User: The target is pullulanase from Alteromonadaceae, possibly one domain of it: MALMLSGCSTPIKNYLEMTPRPDYANMYLVGNFTWWEVDNKYQLVNEFGYRYVADAQLIADGQPYEFKFIDKGWSAGTNCGYAFENKDKTLYEGQWVNANCFSGFENFQFTPEKSGKFRFVIDFQDSEYPRVTVNRL

The starting nanobody, numbered sequentially along its chain, is: EVQLVESGGGLVQPGGSLRLSCAASGYTISNLDGGWYRQAPGKGREFVAAIQTNGLTNYADSVKGRFTISRDNSKNTVYLQMNSLRAEDTAVYYCAAKYRRSSFERYWGQGTQVTVSS

Here is the predicted structure of the unmutated complex.
Amino acid sequence: MALMLSGCSTPIKNYLEMTPRPDYANMYLVGNFTWWEVDNKYQLVNEFGYRYVADAQLIADGQPYEFKFIDKGWSAGTNCGYAFENKDKTLYEGQWVNANCFSGFENFQFTPEKSGKFRFVIDFQDSEYPRVTVNRL
Amino acid sequence: EVQLVESGGGLVQPGGSLRLSCAASGYTISNLDGGWYRQAPGKGREFVAAIQTNGLTNYADSVKGRFTISRDNSKNTVYLQMNSLRAEDTAVYYCAAKYRRSSFERYWGQGTQVTVSS
């Protein structure tokens, strides 16, 4: 009897089907603007449904900020970077892109046009490809 | 090769102040993000503060409002001003530096002892 229900080429999908969803409130926004350190200031807060947010003050200097969403342990399933480099790595304000929560070094990039406060959003409704956006507040 | 040398540690009474310095050689500090970590006996290394080349700063919650990180590019130095010191601030303080990129690689100093005691 197989304990895993899968097609031949989808081990991540099988893992997600067999594993309860993590507590996404135990996750954090990290990036070069956090010095890649966990800081409770950037702990994800549930906005509604599966949508989680964290806010950060950014300085517009023409250089991209890199970021991802992680738990304290950088654990598989809660280590979320971009899904596809050519489509999801570079974000513009209000644009939704796909995340991969089995990330290694797939950091998102965002370059603010103006300094200010930004809301980083990750929506886990699709646990295989959560959706990410950044909005100026 | 980047070399970082910390100075300014010492013994101070609770409520006192110290200013730590981290002088860089081999590279110009203006090209590197700078940071401070600390390690108390029997504990893991703890993030304290960081300052990016664009001036953006980050602080651990335990030091916000008491510690200030700054940089002086003309002296190739990053500073940590520590005010209102407490016994729990006792640790070896390490300067760190890194390029602003996706790498987690950091350059480390040798450390300077800070002891807060009556």

Reply: Every structure and binding outcome here comes from computation, and none is measured.

User: Would changing the binder's aspartate 33 to methionine and alanine 50 to glycine hurt how it sticks to the target?

Reply: Yes, it's predicted to hurt. In the starting design, our first template, Asp33 in CDR1 and Ala50 in CDR2 both rest against target Trp35. The variant has no reliable pose. A longer side chain at one position and a lost methyl at the other may spoil the fit around that ring.

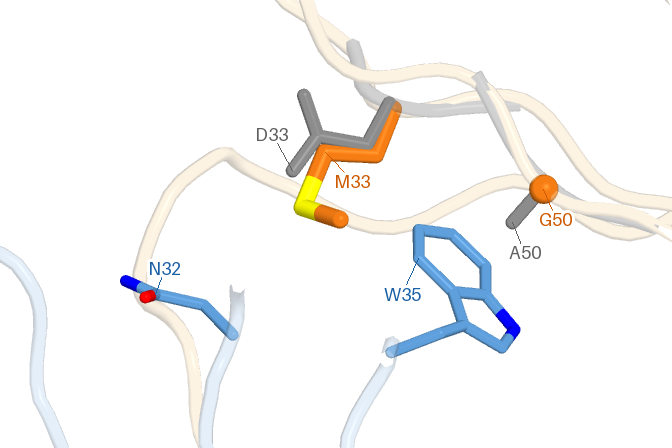
Aspartate 33 to methionine and alanine 50 to glycine, overlaid on the template's pose near target Asn32 and Trp35, with old side chains gray, new ones orange and target residues blue. Here and below, any dashes link polar atoms that lie close in one sampled model; the discussion ignores those that don't recur across predictions.

User: Up, down or flat: how do aspartate 33 to tryptophan and leucine 56 to valine affect binding?

Reply: Sharply down, by prediction. The template's Leu56, in CDR2, lies against target Phe33, Ile59 and Tyr65. Valine has less reach, and a tryptophan at 33 could crowd target Trp35. With no dependable pose, either could be responsible.

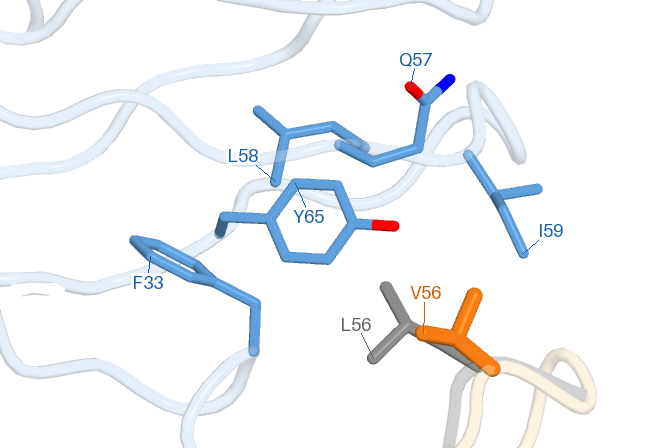
Leucine 56 to valine, overlaid on the template's pose near target Phe33, Ile59 and Tyr65.

User: Does glutamine 52 to valine reduce binding?

Reply: Yes, the predicted loss is large. Gln52 in CDR2 hydrogen-bonds to the backbone of target Asn32. Valine's side chain cannot, and the variant finds no convincing placement, so this template probably relies on that polar reach.

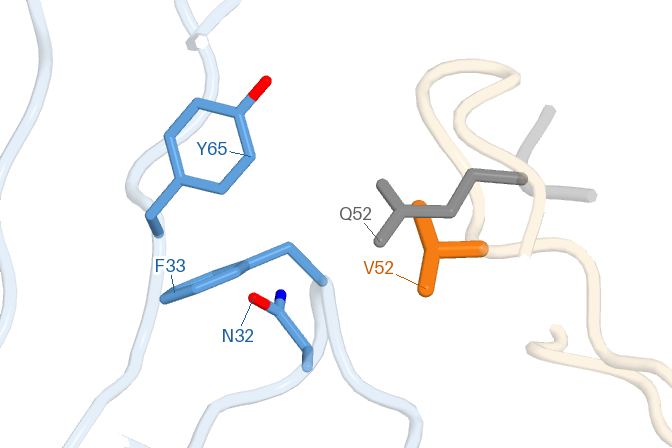
Glutamine 52 to valine, beside target Asn32, Phe33 and Tyr65.

User: Would serine 102 to isoleucine, phenylalanine 104 to glutamate and arginine 106 to tyrosine hurt?

Reply: Yes, binding is expected to weaken. Of these CDR3 residues, only Arg106 has a steady contact, a salt bridge with target Glu37. Losing that charge while adding an acid nearby is a plausible cause, but the pose is uncertain and no substitution is isolated.

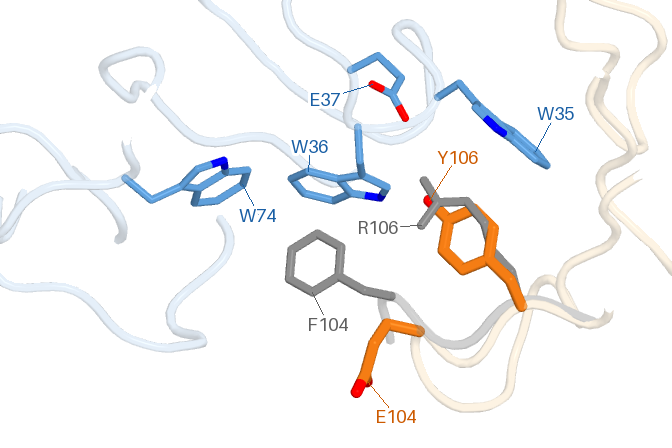
Arginine 106 to tyrosine and phenylalanine 104 to glutamate, overlaid on the template's pose near target Trp35, Trp36 and Glu37.

User: Is binding up, down or flat with asparagine 54 to valine?

Reply: Up, in the prediction. Asn54 in CDR2 hydrogen-bonds to target Asp61 and Tyr65, whereas valine sits against target Ile59, a natural hydrophobic partner. The pose shifts. Binder Leu56 moves from target Phe33 to Gln57, and the backbones of binder Thr57 and Tyr59 gain hydrogen bonds to target Lys41 and Asp39. These gains apparently outweigh the losses, which include binder Gln52's bond to target Asn32. This variant becomes the template.

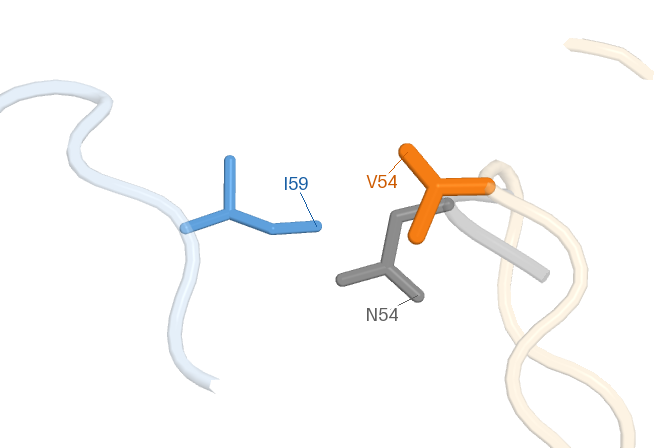
Asparagine 54 to valine beside target Ile59, with the old binder overlaid on the new pose.

User: Do arginine 100 to lysine and serine 103 to arginine reduce binding?

Reply: Yes, the computed drop is steep, and no trustworthy pose remains. In the template's CDR3, Arg100 touches target Ile59 and pairs with target Asp61, while Ser103 hydrogen-bonds to target Trp36 and Glu66. Lysine keeps the charge at 100, so I suspect arginine is too large for serine's place, though both change together.

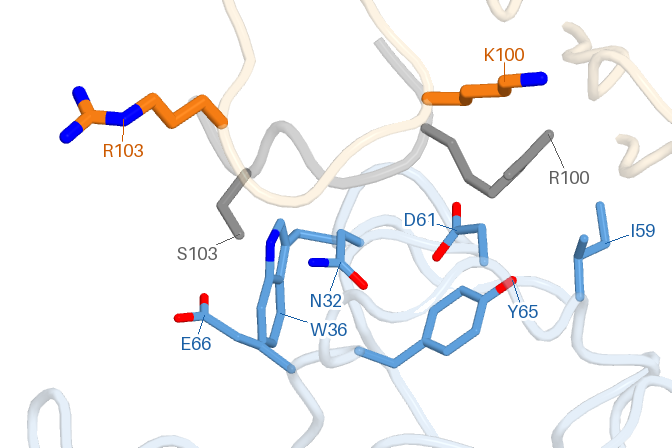
Serine 103 to arginine and arginine 100 to lysine, overlaid on the template's pose near target Trp36, Asp61 and Glu66.

User: Would leucine 56 to glutamate, tyrosine 59 to tryptophan and arginine 101 to glycine hurt?

Reply: No, they should help, according to the prediction. Glu56 trades leucine's contact with target Gln57 for a salt bridge with target Lys41. Positions 59 and 101 keep their backbone bonds to target Asp39 and Asn32. Binder Gln52 and Arg100 gain bonds to the backbones of target Phe33 and Gln63, respectively. The new charge pair is an appealing explanation, but the credit belongs to the set, and all three enter the template.

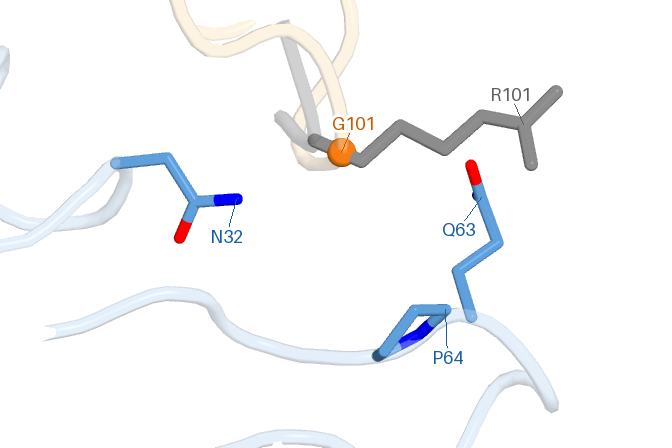
Arginine 101 to glycine, beside target Asn32, Gln63 and Pro64.

User: Up, down or flat for glycine 35 to asparagine with glutamate 56 to arginine?

Reply: Far down, as modelled, with no settled pose. Arginine puts a positive charge where Glu56 pairs with target Lys41, which should repel. Binder Gly35 only grazes target Trp35, and there may be no room for a side chain there.

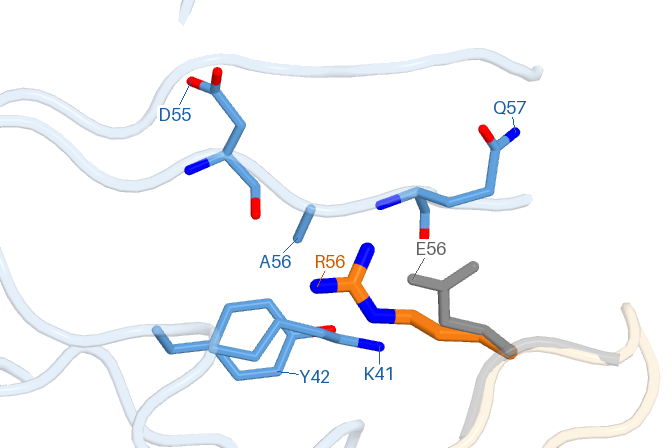
Glutamate 56 to arginine, overlaid on the template's pose near target Lys41, Tyr42 and Gln57.

User: Do tryptophan 59 to arginine, lysine 98 to phenylalanine and serine 103 to lysine reduce binding?

Reply: Yes, a large reduction is predicted, and the placement is unreliable. Lys98 in CDR3 lies along target Trp35 and hydrogen-bonds to the backbone of target Asn32, a bond phenylalanine cannot supply. Lysine may overfill Ser103's spot by target Trp36. Binder Trp59 bonds through its backbone, so that substitution is harder to judge.

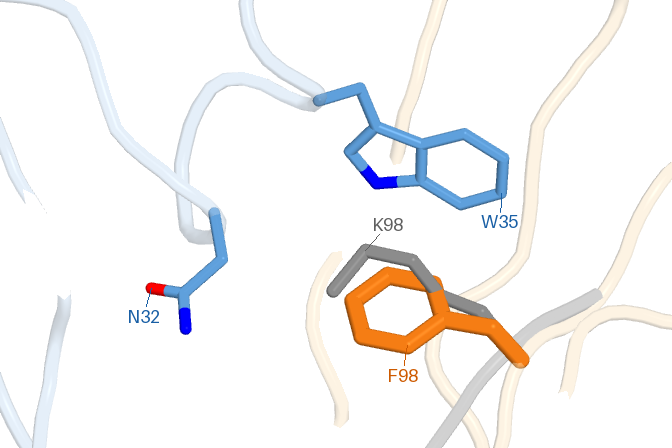
Lysine 98 to phenylalanine, overlaid on the template's pose near target Asn32 and Trp35.

User: Would threonine 57 to aspartate, arginine 100 to glutamine and serine 103 to isoleucine hurt?

Reply: Yes, they're predicted to hurt. The binder docks differently. Position 57 loses its backbone bond to target Lys41 and just brushes target Gln125. Gln100 holds no steady contact, whereas arginine pairs with target Asp61. Ile103 lies on target Val45, Val53 and Arg119, away from Trp36 and Glu66. Those new contacts seem a poor exchange for the polar anchors.

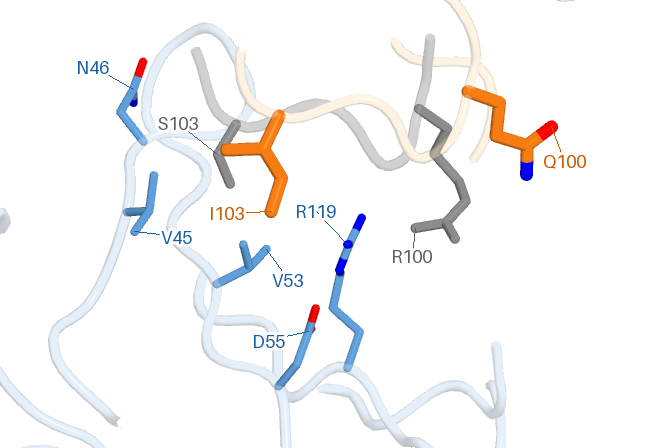
Serine 103 to isoleucine and arginine 100 to glutamine near target Val45, Val53 and Arg119, with the old binder overlaid on the new pose.

User: Up, down or flat with arginine 100 to histidine and glycine 101 to arginine?

Reply: Up, the prediction says. Arg101 takes over Arg100's salt bridge with target Asp61, bonds to the backbones of target Ile59 and Gln63, and rests on target Gln63 and Tyr65. It keeps glycine's backbone bond to target Asn32. His100 both touches and hydrogen-bonds to target Tyr65. The two appear to divide the work well, and both join the template.

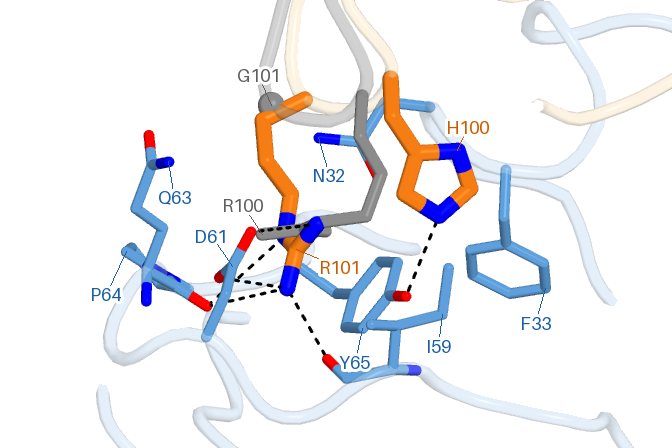
Arginine 100 to histidine and glycine 101 to arginine, beside target Asp61, Gln63 and Tyr65.

User: Does threonine 57 to leucine reduce binding?

Reply: Yes, computed binding falls. The backbone bond to target Lys41 survives, and binder Gln52 even gains one to target Phe33, so the contacts don't explain it. Threonine's beta branching may suit this stretch of CDR2 better.

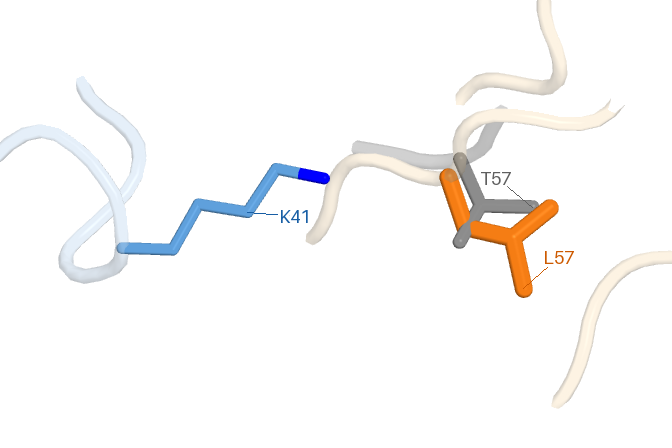
Threonine 57 to leucine, beside target Lys41.

User: Would lysine 98 to isoleucine hurt?

Reply: Yes, it's predicted to hurt badly, leaving no credible pose. Lysine offers a long hydrocarbon stem to target Trp35 and an amine to the backbone of target Asn32. Isoleucine is shorter, branched and has no amine, which suggests that hydrophobicity alone is not enough here.

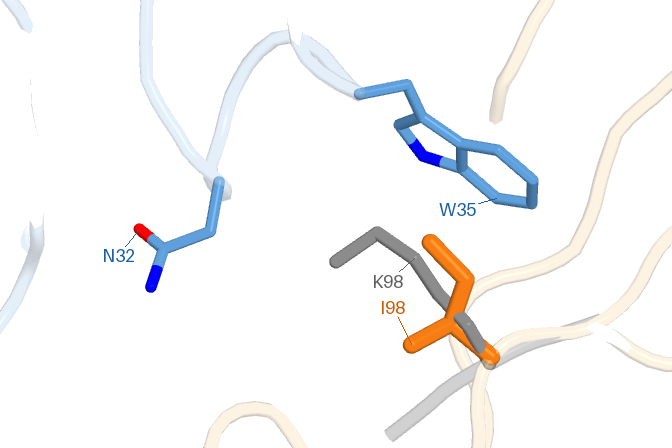
Lysine 98 to isoleucine, overlaid on the template's pose near target Asn32 and Trp35.

User: Up, down or flat for alanine 50 to arginine with arginine 106 to glycine?

Reply: Well down, by prediction, and the pose is undetermined. Both template residues touch target Trp35, and Arg106 now also bonds to its backbone. Arginine at 50 probably crowds the ring, while glycine at 106 removes a supporting side chain. Either could account for the loss.

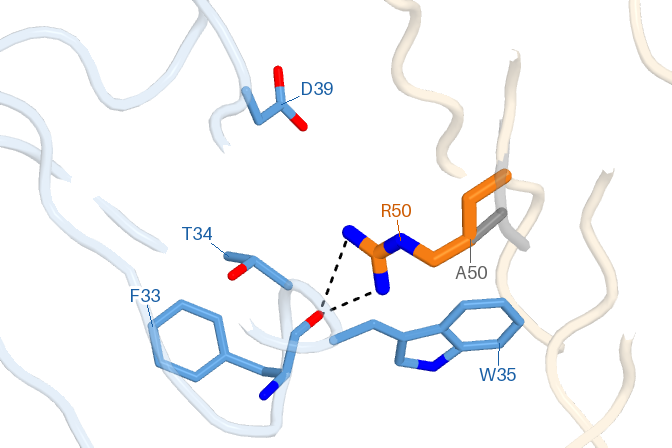
Alanine 50 to arginine, beside target Phe33, Thr34 and Trp35.

User: Do aspartate 33 to glutamine, asparagine 58 to threonine and arginine 101 to phenylalanine reduce binding?

Reply: Yes, strongly, as modelled. Gln33 gains hydrogen bonds to target Phe33 and Trp35. However, Thr58 merely touches target Asp39 where asparagine bonds to it, and Phe101 gives up the salt bridge with target Asp61 and the bonds to target Ile59 and Gln63. Binder Tyr37 also loses target Glu37. New bonds elsewhere apparently cannot repay these losses.

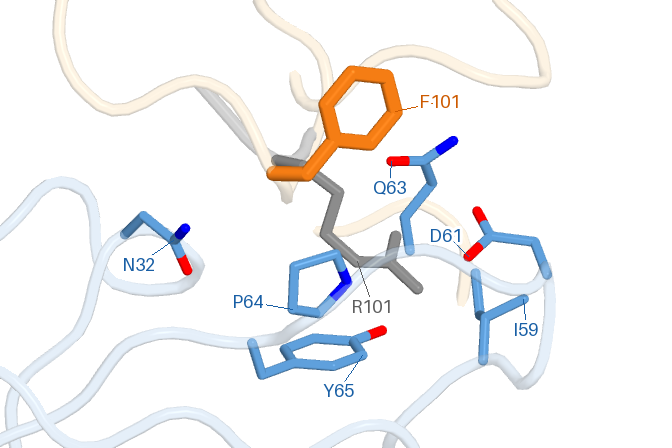
Arginine 101 to phenylalanine, beside target Asp61, Gln63 and Tyr65.

User: Would tryptophan 59 to tyrosine and histidine 100 to arginine hurt?

Reply: Yes, the predicted harm is large, although both restore starting residues. Tyr59 keeps the backbone bond to target Asp39, but binder Asn58 loses its own bond to that residue. Arg100 swaps histidine's hydrogen bond with target Tyr65 for a salt bridge to target Asp61, and binder Lys64 pairs with target Asp39. The lost bonds may matter, but the contacts don't account for so big a drop.

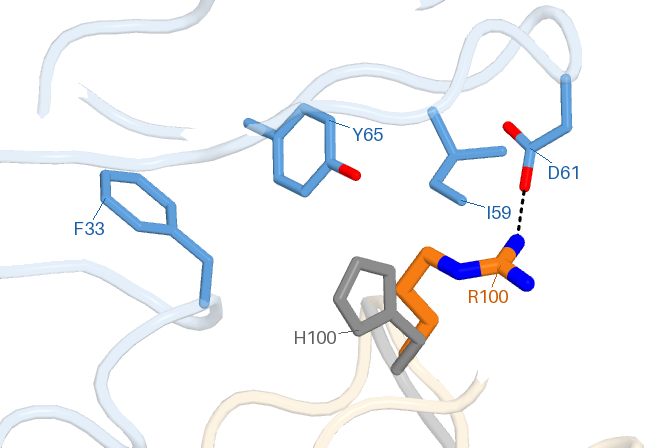
Histidine 100 to arginine, beside target Ile59, Asp61 and Tyr65.

User: Up, down or flat with valine 54 to leucine and asparagine 58 to serine?

Reply: Down, in the prediction. Leu54 touches target Ile59 as valine does. Ser58 contacts target Asp39 without asparagine's hydrogen bond, perhaps because it is too short. That loss is the likelier cause, though leucine's extra bulk may contribute.

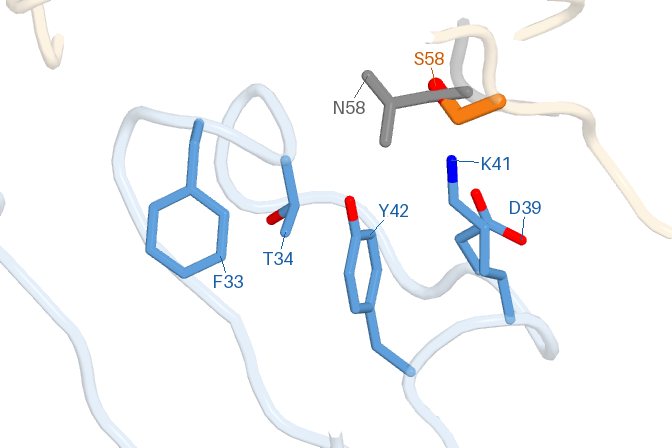
Asparagine 58 to serine, beside target Asp39, Lys41 and Tyr42.

User: Does alanine 97 to glycine reduce binding?

Reply: Yes, it's expected to. Either residue makes only glancing contact with target Trp35, so the contacts offer no explanation. Glycine may loosen the base of CDR3.

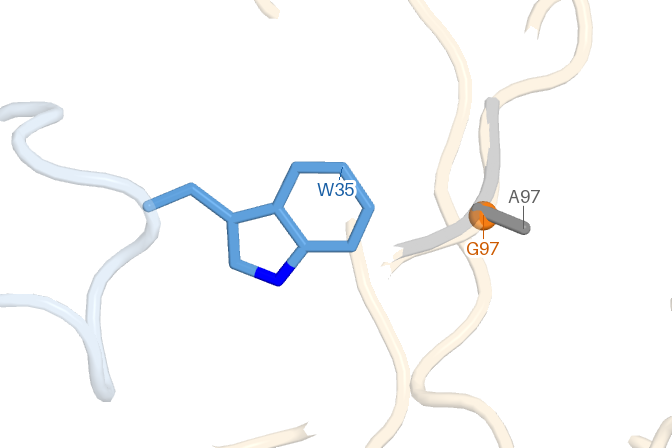
Alanine 97 to glycine, beside target Trp35.

User: Which design comes out best, and what does this target want?

Reply: The best is the template carrying asparagine 54 to valine, leucine 56 to glutamate, tyrosine 59 to tryptophan and arginine 100 to histidine, with Arg101 restored. Its modelled interface is confident, and it is predicted to bind far better than the start: EVQLVESGGGLVQPGGSLRLSCAASGYTISNLDGGWYRQAPGKGREFVAAIQTVGETNWADSVKGRFTISRDNSKNTVYLQMNSLRAEDTAVYYCAAKYHRSSFERYWGQGTQVTVSS

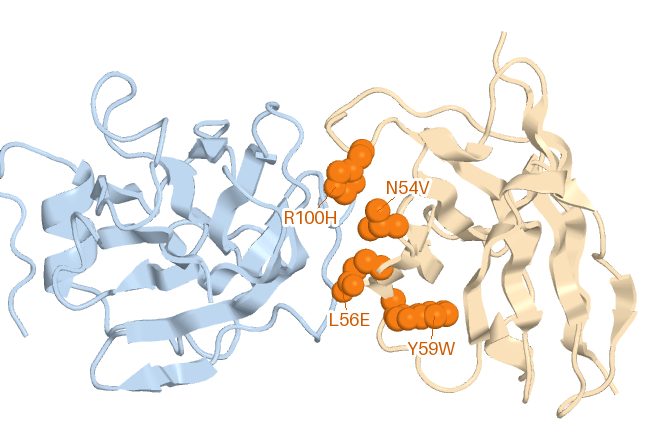
The final complex, with the target pale blue, the binder pale orange and side chains that differ from the start as orange spheres.

The predictions favor a close fit around target Trp35, supplied by binder Asp33, Tyr37, Ala50, Ala96, Lys98 and Arg106. Lys98 appears to need both its long stem and its polar tip, which reaches target Asn32.

In CDR2, they favor a small hydrophobic residue at 54 against target Ile59, an acid at 56 facing target Lys41, and asparagine at 58 for target Asp39. Binder Thr57 and Trp59 add backbone bonds to target Lys41 and Asp39. In CDR3, they favor histidine at 100 on target Tyr65, arginine at 101 for target Asp61 and the nearby backbone, and a small hydrogen-bonding residue at 103 for target Trp36 and Glu66.

They disfavor valine at 52 in the starting pose, and leucine at 57, glycine at 97 and isoleucine at 98 in the later one. Bulk at 33, 35, 50 or 103 and a positive charge at 56 also look best avoided, though that evidence comes only from combined substitutions.